User: The target is the bacterial transcriptional activator domain-containing protein from Streptomyces sp. 150FB.

Target sequence: MAHRAELRLHALESLSRAHREAGHFGRSLDAALLAVAGEPLRESARREAIDTYLAEGNTVEAVRHFVEFRRLLREDLGLPPRPRCAR

Starting antibody Fv, numbered sequentially along each chain: VH: QVQLVQSGAEVKKPGSSVKVSCKASGGTLGTLVISWVRQAPGQGLEWMGGIISLLGFINYAQKFQGRVTITADESTSTAYMELSSLRSEDTAVYYCARLGQVVDPGGSFSYGGLDIWGQGTTVTVSS VL: QSALTQPASVSASPGQSITISCTGTSSEMGSSNGISWYQQHPGKAPKLLIFDVSKRASGVSHRFSGSKSGNTASLTISGLQAEDEADYYCASTGAYNRIVFGTGTKVTVL

Expert: All structures and outcomes here are computed predictions, not experimental measurements.

User: What does heavy-chain G56Y do as the first step?

Expert: It is predicted to be harmless, with no real gain, so the starting design remains the current lead. Gly56 in CDR-H2 only grazes target Pro83 and Arg84. Tyrosine rests against Pro83, but that contact appears to add little.

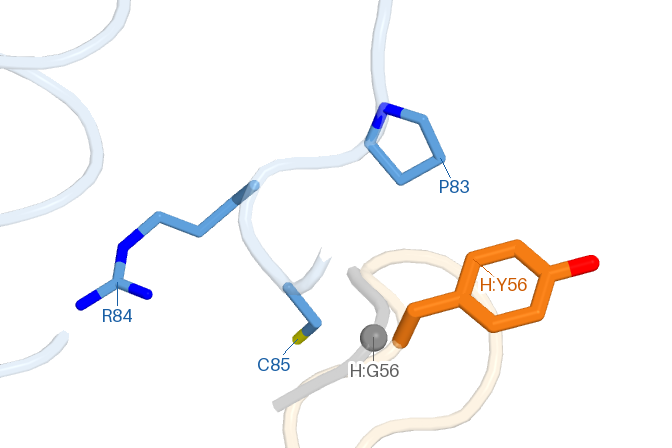
Heavy-chain G56Y beside target Pro83, Arg84 and Cys85, with the old residue gray, the new one orange and the target blue. Throughout, dashed lines are the polar contacts of just the one model drawn; the description keeps to bonds found in a majority of the models.

User: And heavy-chain Q101L?

Expert: Predicted binding is far weaker. Gln101 in CDR-H3 lies against target Asn58, Thr59 and Val60 and hydrogen-bonds to the backbone of the last two. Leucine's side chain cannot make those bonds, which may explain why no reliable pose emerges.

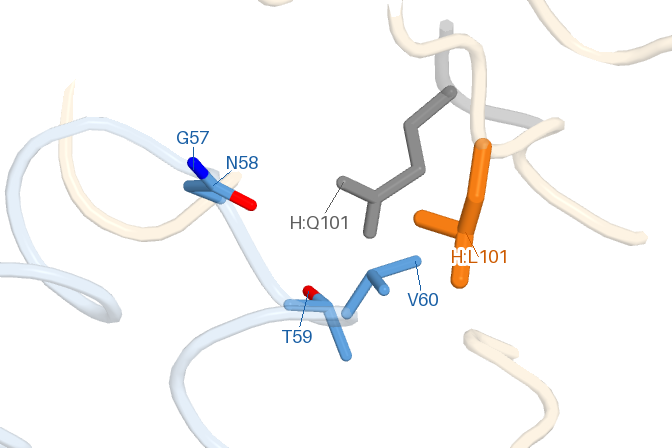
Heavy-chain Q101L laid onto the earlier pose, near target Asn58, Thr59 and Val60.

User: What about heavy-chain F57Y with F109G?

Expert: The pair is predicted to be tolerated, without displacing the current lead. In CDR-H2, Tyr57 keeps phenylalanine's contact with target Leu54 and adds a hydrogen bond to Asp51. In CDR-H3, Gly109 gives up the ring that covered target Gly57 and Asn58. The pose shifts, and gains may offset losses.

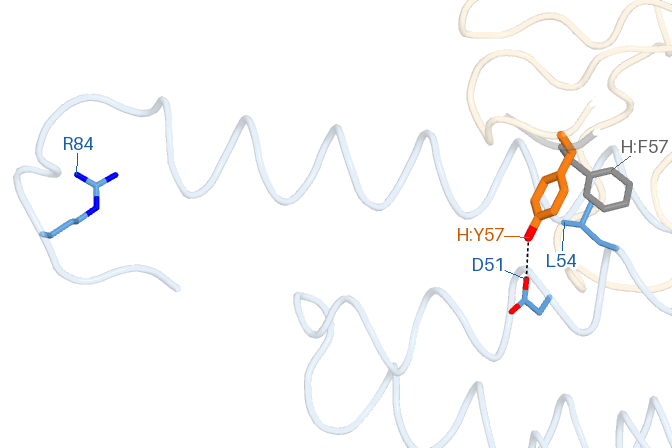
Heavy-chain F57Y with target Asp51, Leu54 and Arg84.

User: How does heavy-chain F57E fare?

Expert: It is expected to reduce affinity sharply, and the antibody cannot be placed with confidence. A charged carboxylate is probably a poor substitute for a ring against hydrophobic target Leu54.

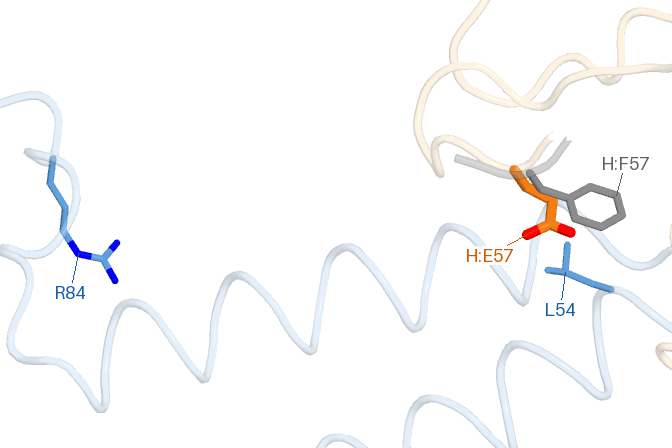
Heavy-chain F57E with target Leu54 and Arg84.

User: Suppose heavy-chain L54V and G56L are combined with light-chain N97R?

Expert: Predicted binding is weaker. In CDR-H2, the shorter Val54 touches target Val63 instead of Phe66, and Leu56 finds no lasting partner. In CDR-L3, Arg97 trades asparagine's hydrogen bond to target Thr59 for one to the Gly57 backbone. Losing Phe66 may matter, but the three effects cannot be separated.

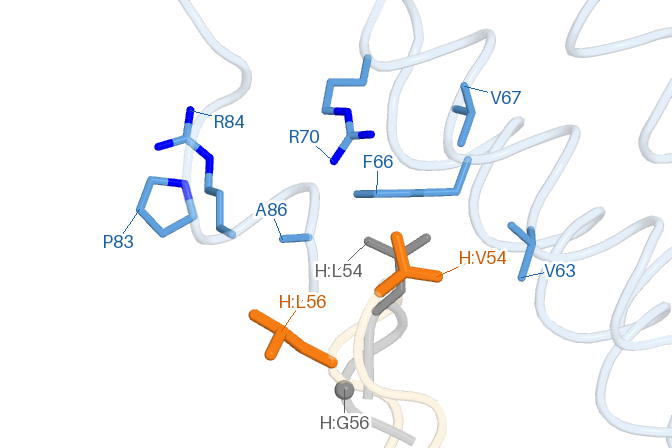
Heavy-chain L54V and G56L near target Val63, Phe66, Pro83 and Arg84.

User: What happens with heavy-chain G56D?

Expert: Predicted binding is essentially unchanged, and the current lead stays. Aspartate sits against target Pro83 and Arg84, which glycine only brushed, but forms no salt bridge. As with tyrosine, extra contact here seems unimportant.

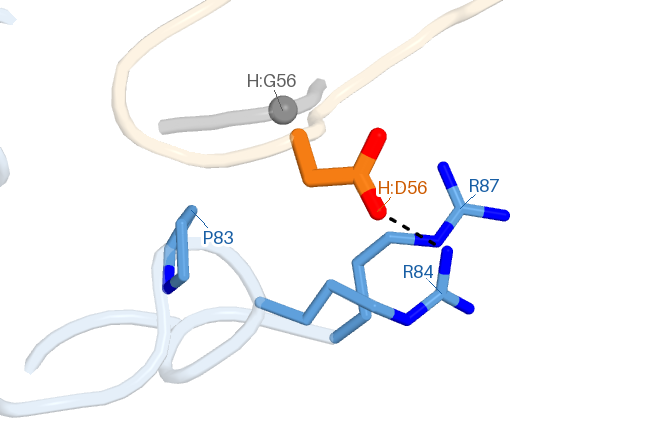
Heavy-chain G56D with target Pro83, Arg84 and Arg87.

User: And heavy-chain F109W?

Expert: This mutation is predicted to boost binding and enters the current lead. Tryptophan keeps phenylalanine's contacts with target Gly57 and Asn58 and also reaches Glu56. Its broader ring plausibly covers more of the backbone exposed around that glycine, although heavy-chain Gln101 loses its packing against target Thr59.

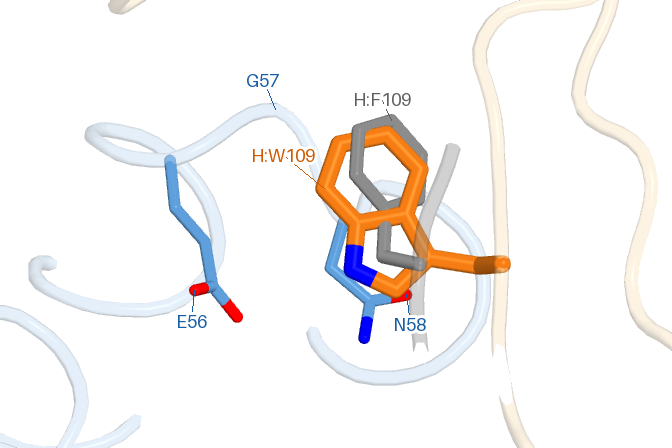
Heavy-chain F109W with target Glu56, Gly57 and Asn58.

User: What does heavy-chain F57E do alongside I58M?

Expert: Together they are predicted to be harmful. Glu57 still touches target Leu54 and forms salt bridges with Arg84 and Arg87, but it loses phenylalanine's backbone bond to Arg84 and approaches negatively charged Asp51. Its neighbor Met58 firms up isoleucine's faint contacts, packing against target Ala86 and bonding backbone to backbone with Arg87. These gains apparently cannot offset the missing ring, the repulsion and contacts lost elsewhere.

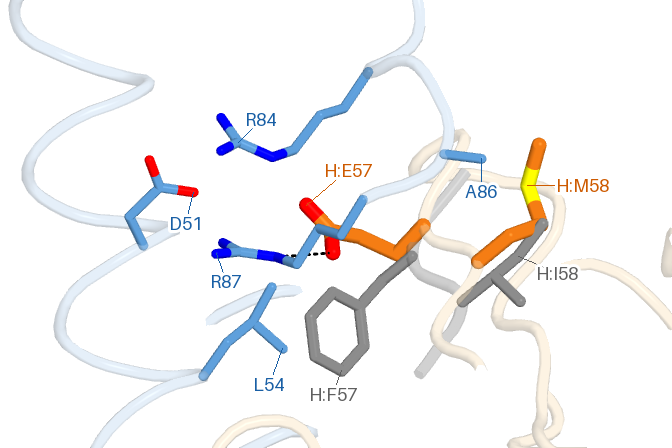
Heavy-chain F57E and I58M with target Asp51, Leu54, Arg84, Ala86 and Arg87.

User: How about heavy-chain W109Y with light-chain Y96W?

Expert: This step is predicted to diminish binding. Heavy-chain Tyr109 no longer reaches target Glu56. Light-chain Trp96, in CDR-L3, keeps tyrosine's contacts with target Leu54 and Ala55, adding Asp51 and a backbone bond to Leu54. The smaller ring at 109 may be responsible, but neither mutation is tested alone.

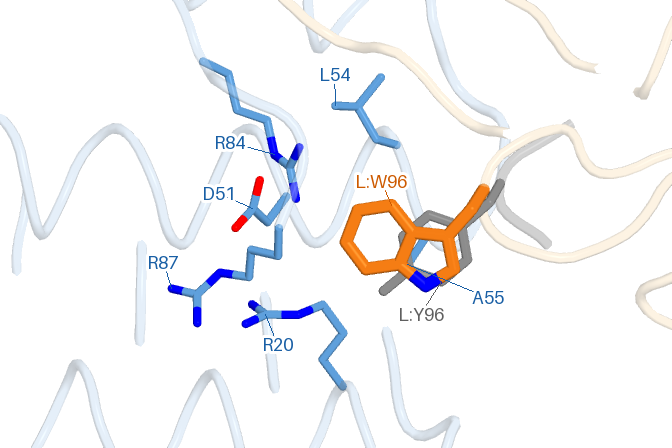
Light-chain Y96W near target Asp51, Leu54 and Ala55.

User: What of heavy-chain L54W and F57L plus light-chain N97Q?

Expert: The combination is predicted to be severely damaging and yields no dependable pose. It alters the residues that meet target Phe66, Leu54 and Thr59, respectively. Crowding by tryptophan or loss of the Phe57 ring could each contribute.

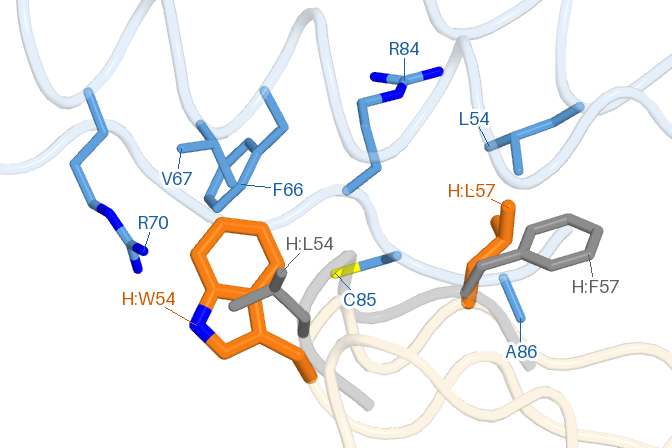
Heavy-chain L54W and F57L laid onto the earlier pose, near target Leu54, Phe66 and Arg84.

User: And heavy-chain F57L alone?

Expert: Predicted binding is much weaker. Leucine still touches target Leu54, but the backbone bond to Arg84 disappears. Heavy-chain Leu55 also loses target Val63, and heavy-chain Gln101 loses Asn58. Hydrophobicity alone seems insufficient here; a flat ring may help seat the loop.

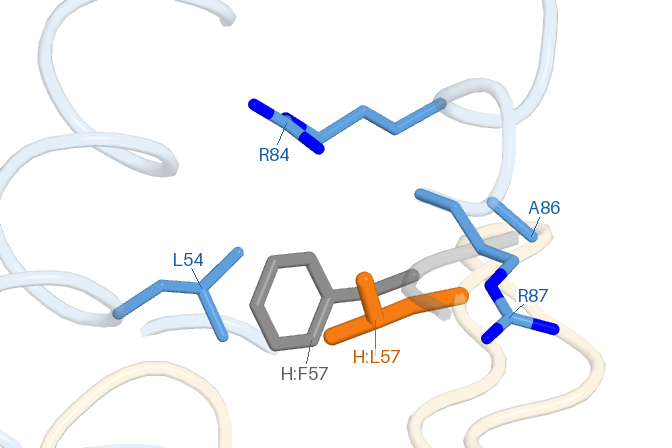
Heavy-chain F57L near target Leu54 and Arg84.

User: What follows from heavy-chain I52L with light-chain A95Q?

Expert: The pair is expected to enhance affinity, and both join the current lead. In CDR-H2, Leu52 keeps isoleucine's contact with target Thr59 and adds Val63. In CDR-L3, Ala95 merely brushed target Ala55, whereas the longer glutamine lies against Phe25. Either could account for the gain. Meanwhile, target Thr59 loses its hydrogen bond to light-chain Asn97 and gains one to heavy-chain Gln101.

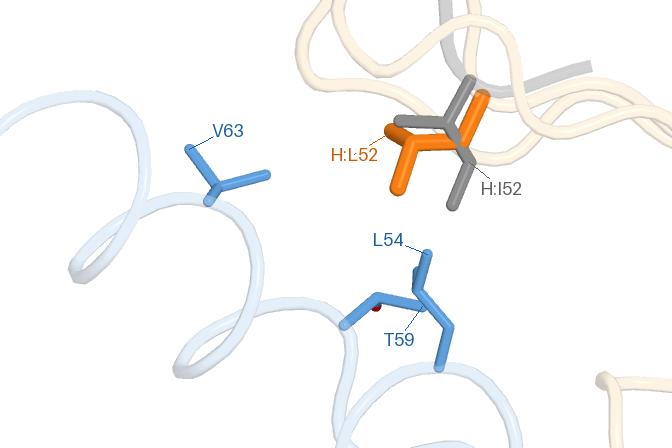
Heavy-chain I52L with target Leu54, Thr59 and Val63.

User: What about heavy-chain G56D, V102R and Y111F together?

Expert: They are predicted to be advantageous, so all three are carried forward. Positions 56 and 102 make no persistent target contact before or after. In CDR-H3, Phe111 stays against target Gly57 but loses tyrosine's hydrogen bond to the Glu56 backbone. Light-chain Tyr96 regains packing with target Leu54, yet the contacts do not clearly explain the improvement.

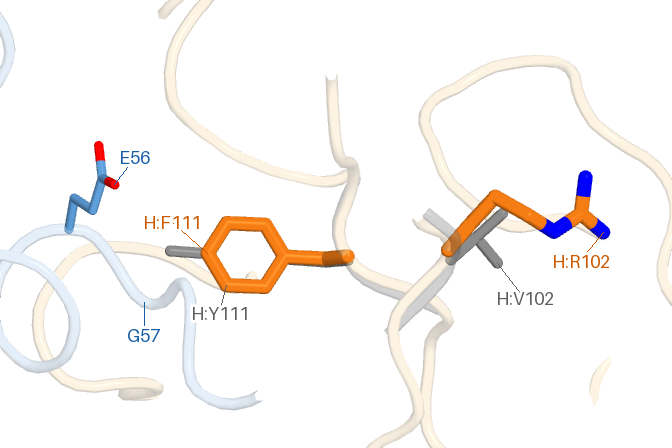
Heavy-chain Y111F and V102R with target Glu56 and Gly57.

User: How does heavy-chain L54F turn out?

Expert: It is predicted to diminish binding greatly. Phenylalanine adds target Val63 to leucine's contact with Phe66, but the pose shifts. Heavy-chain Val33 and Leu52 both lose target Thr59, and Leu52 also loses Val63. The ring is probably too bulky for the original arrangement.

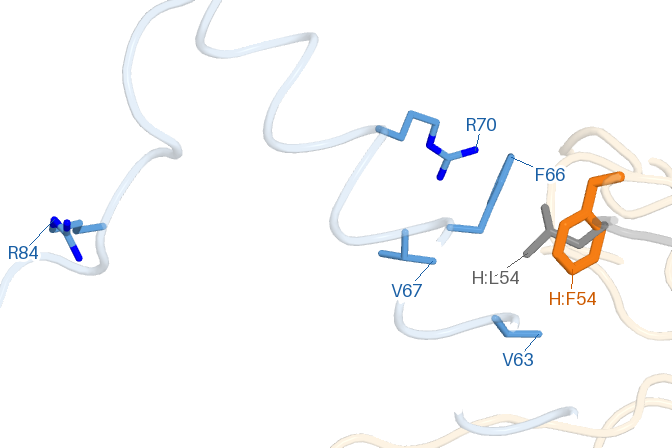
Heavy-chain L54F near target Val63, Phe66, Val67 and Arg70.

User: And heavy-chain F57I with Q101A?

Expert: Predicted binding is far weaker. Ile57 still meets target Leu54, though without a ring. Ala101 hardly reaches target Thr59 and Val60, and glutamine's hydrogen bonds to them and Asn58 are gone. Both changes resemble earlier unfavorable ones, so either may contribute.

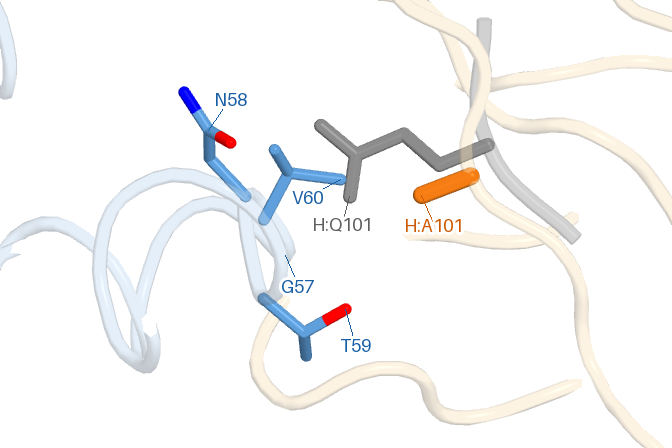
Heavy-chain Q101A near target Asn58, Thr59 and Val60.

User: What about heavy-chain L52F and L54I with light-chain N97D?

Expert: This set is expected to reduce affinity severely, leaving no credible pose. It puts a ring where leucine met target Thr59 and Val63, a beta-branched residue where leucine met Phe66, and a charge where asparagine skimmed Gly57 and Thr59. Poor fit against the helix is plausible, but no single cause is isolated.

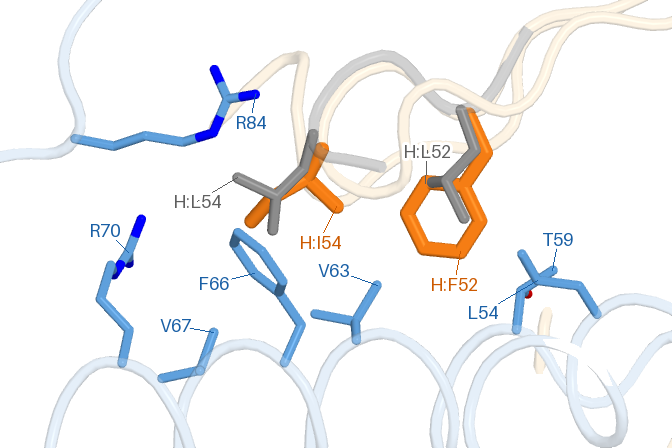
Heavy-chain L54I and L52F laid onto the earlier pose, near target Thr59, Val63 and Phe66.

User: Which design is best overall, and what does this target want?

Expert: The best carries heavy-chain I52L, G56D, V102R, F109W and Y111F with light-chain A95Q. Its predicted binding is far stronger than the starting design's, with a confidently modelled interface.

Final sequence: VH: QVQLVQSGAEVKKPGSSVKVSCKASGGTLGTLVISWVRQAPGQGLEWMGGILSLLDFINYAQKFQGRVTITADESTSTAYMELSSLRSEDTAVYYCARLGQRVDPGGSWSFGGLDIWGQGTTVTVSS VL: QSALTQPASVSASPGQSITISCTGTSSEMGSSNGISWYQQHPGKAPKLLIFDVSKRASGVSHRFSGSKSGNTASLTISGLQAEDEADYYCASTGQYNRIVFGTGTKVTVL

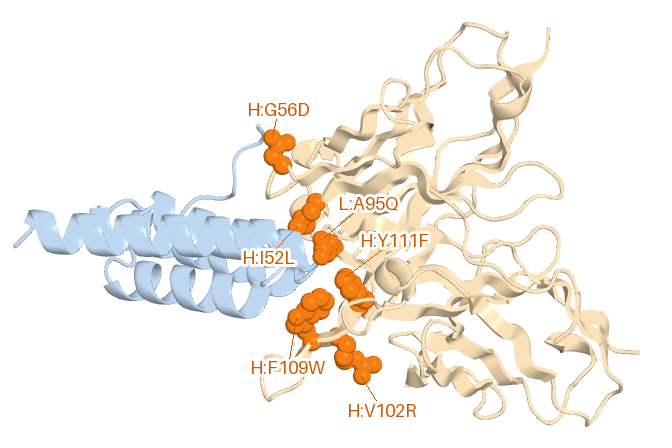
The final complex, with the target pale blue, the antibody pale orange and the mutated side chains as orange spheres.

The predictions favor snug hydrophobic packing on the target's helical surface at Leu54, Thr59, Ala62, Val63 and Phe66, supplied by leucines at heavy-chain 52, 54 and 55 and an aromatic ring at 57. They favor glutamine at heavy-chain 101, hydrogen-bonding to target Asn58, Thr59 and Val60, and tryptophan at 109 across target Glu56 to Asn58, with Phe111 alongside. Light-chain Tyr96 covers target Leu54 and Ala55, while Gln95 reaches Phe25, though its own benefit is unresolved. Heavy-chain 56 appears permissive.

The predictions argue against extra bulk at heavy-chain 54, acidic or aliphatic residues at 57, and removing the amide at 101. New contacts tend not to help when they come at the cost of these central ones.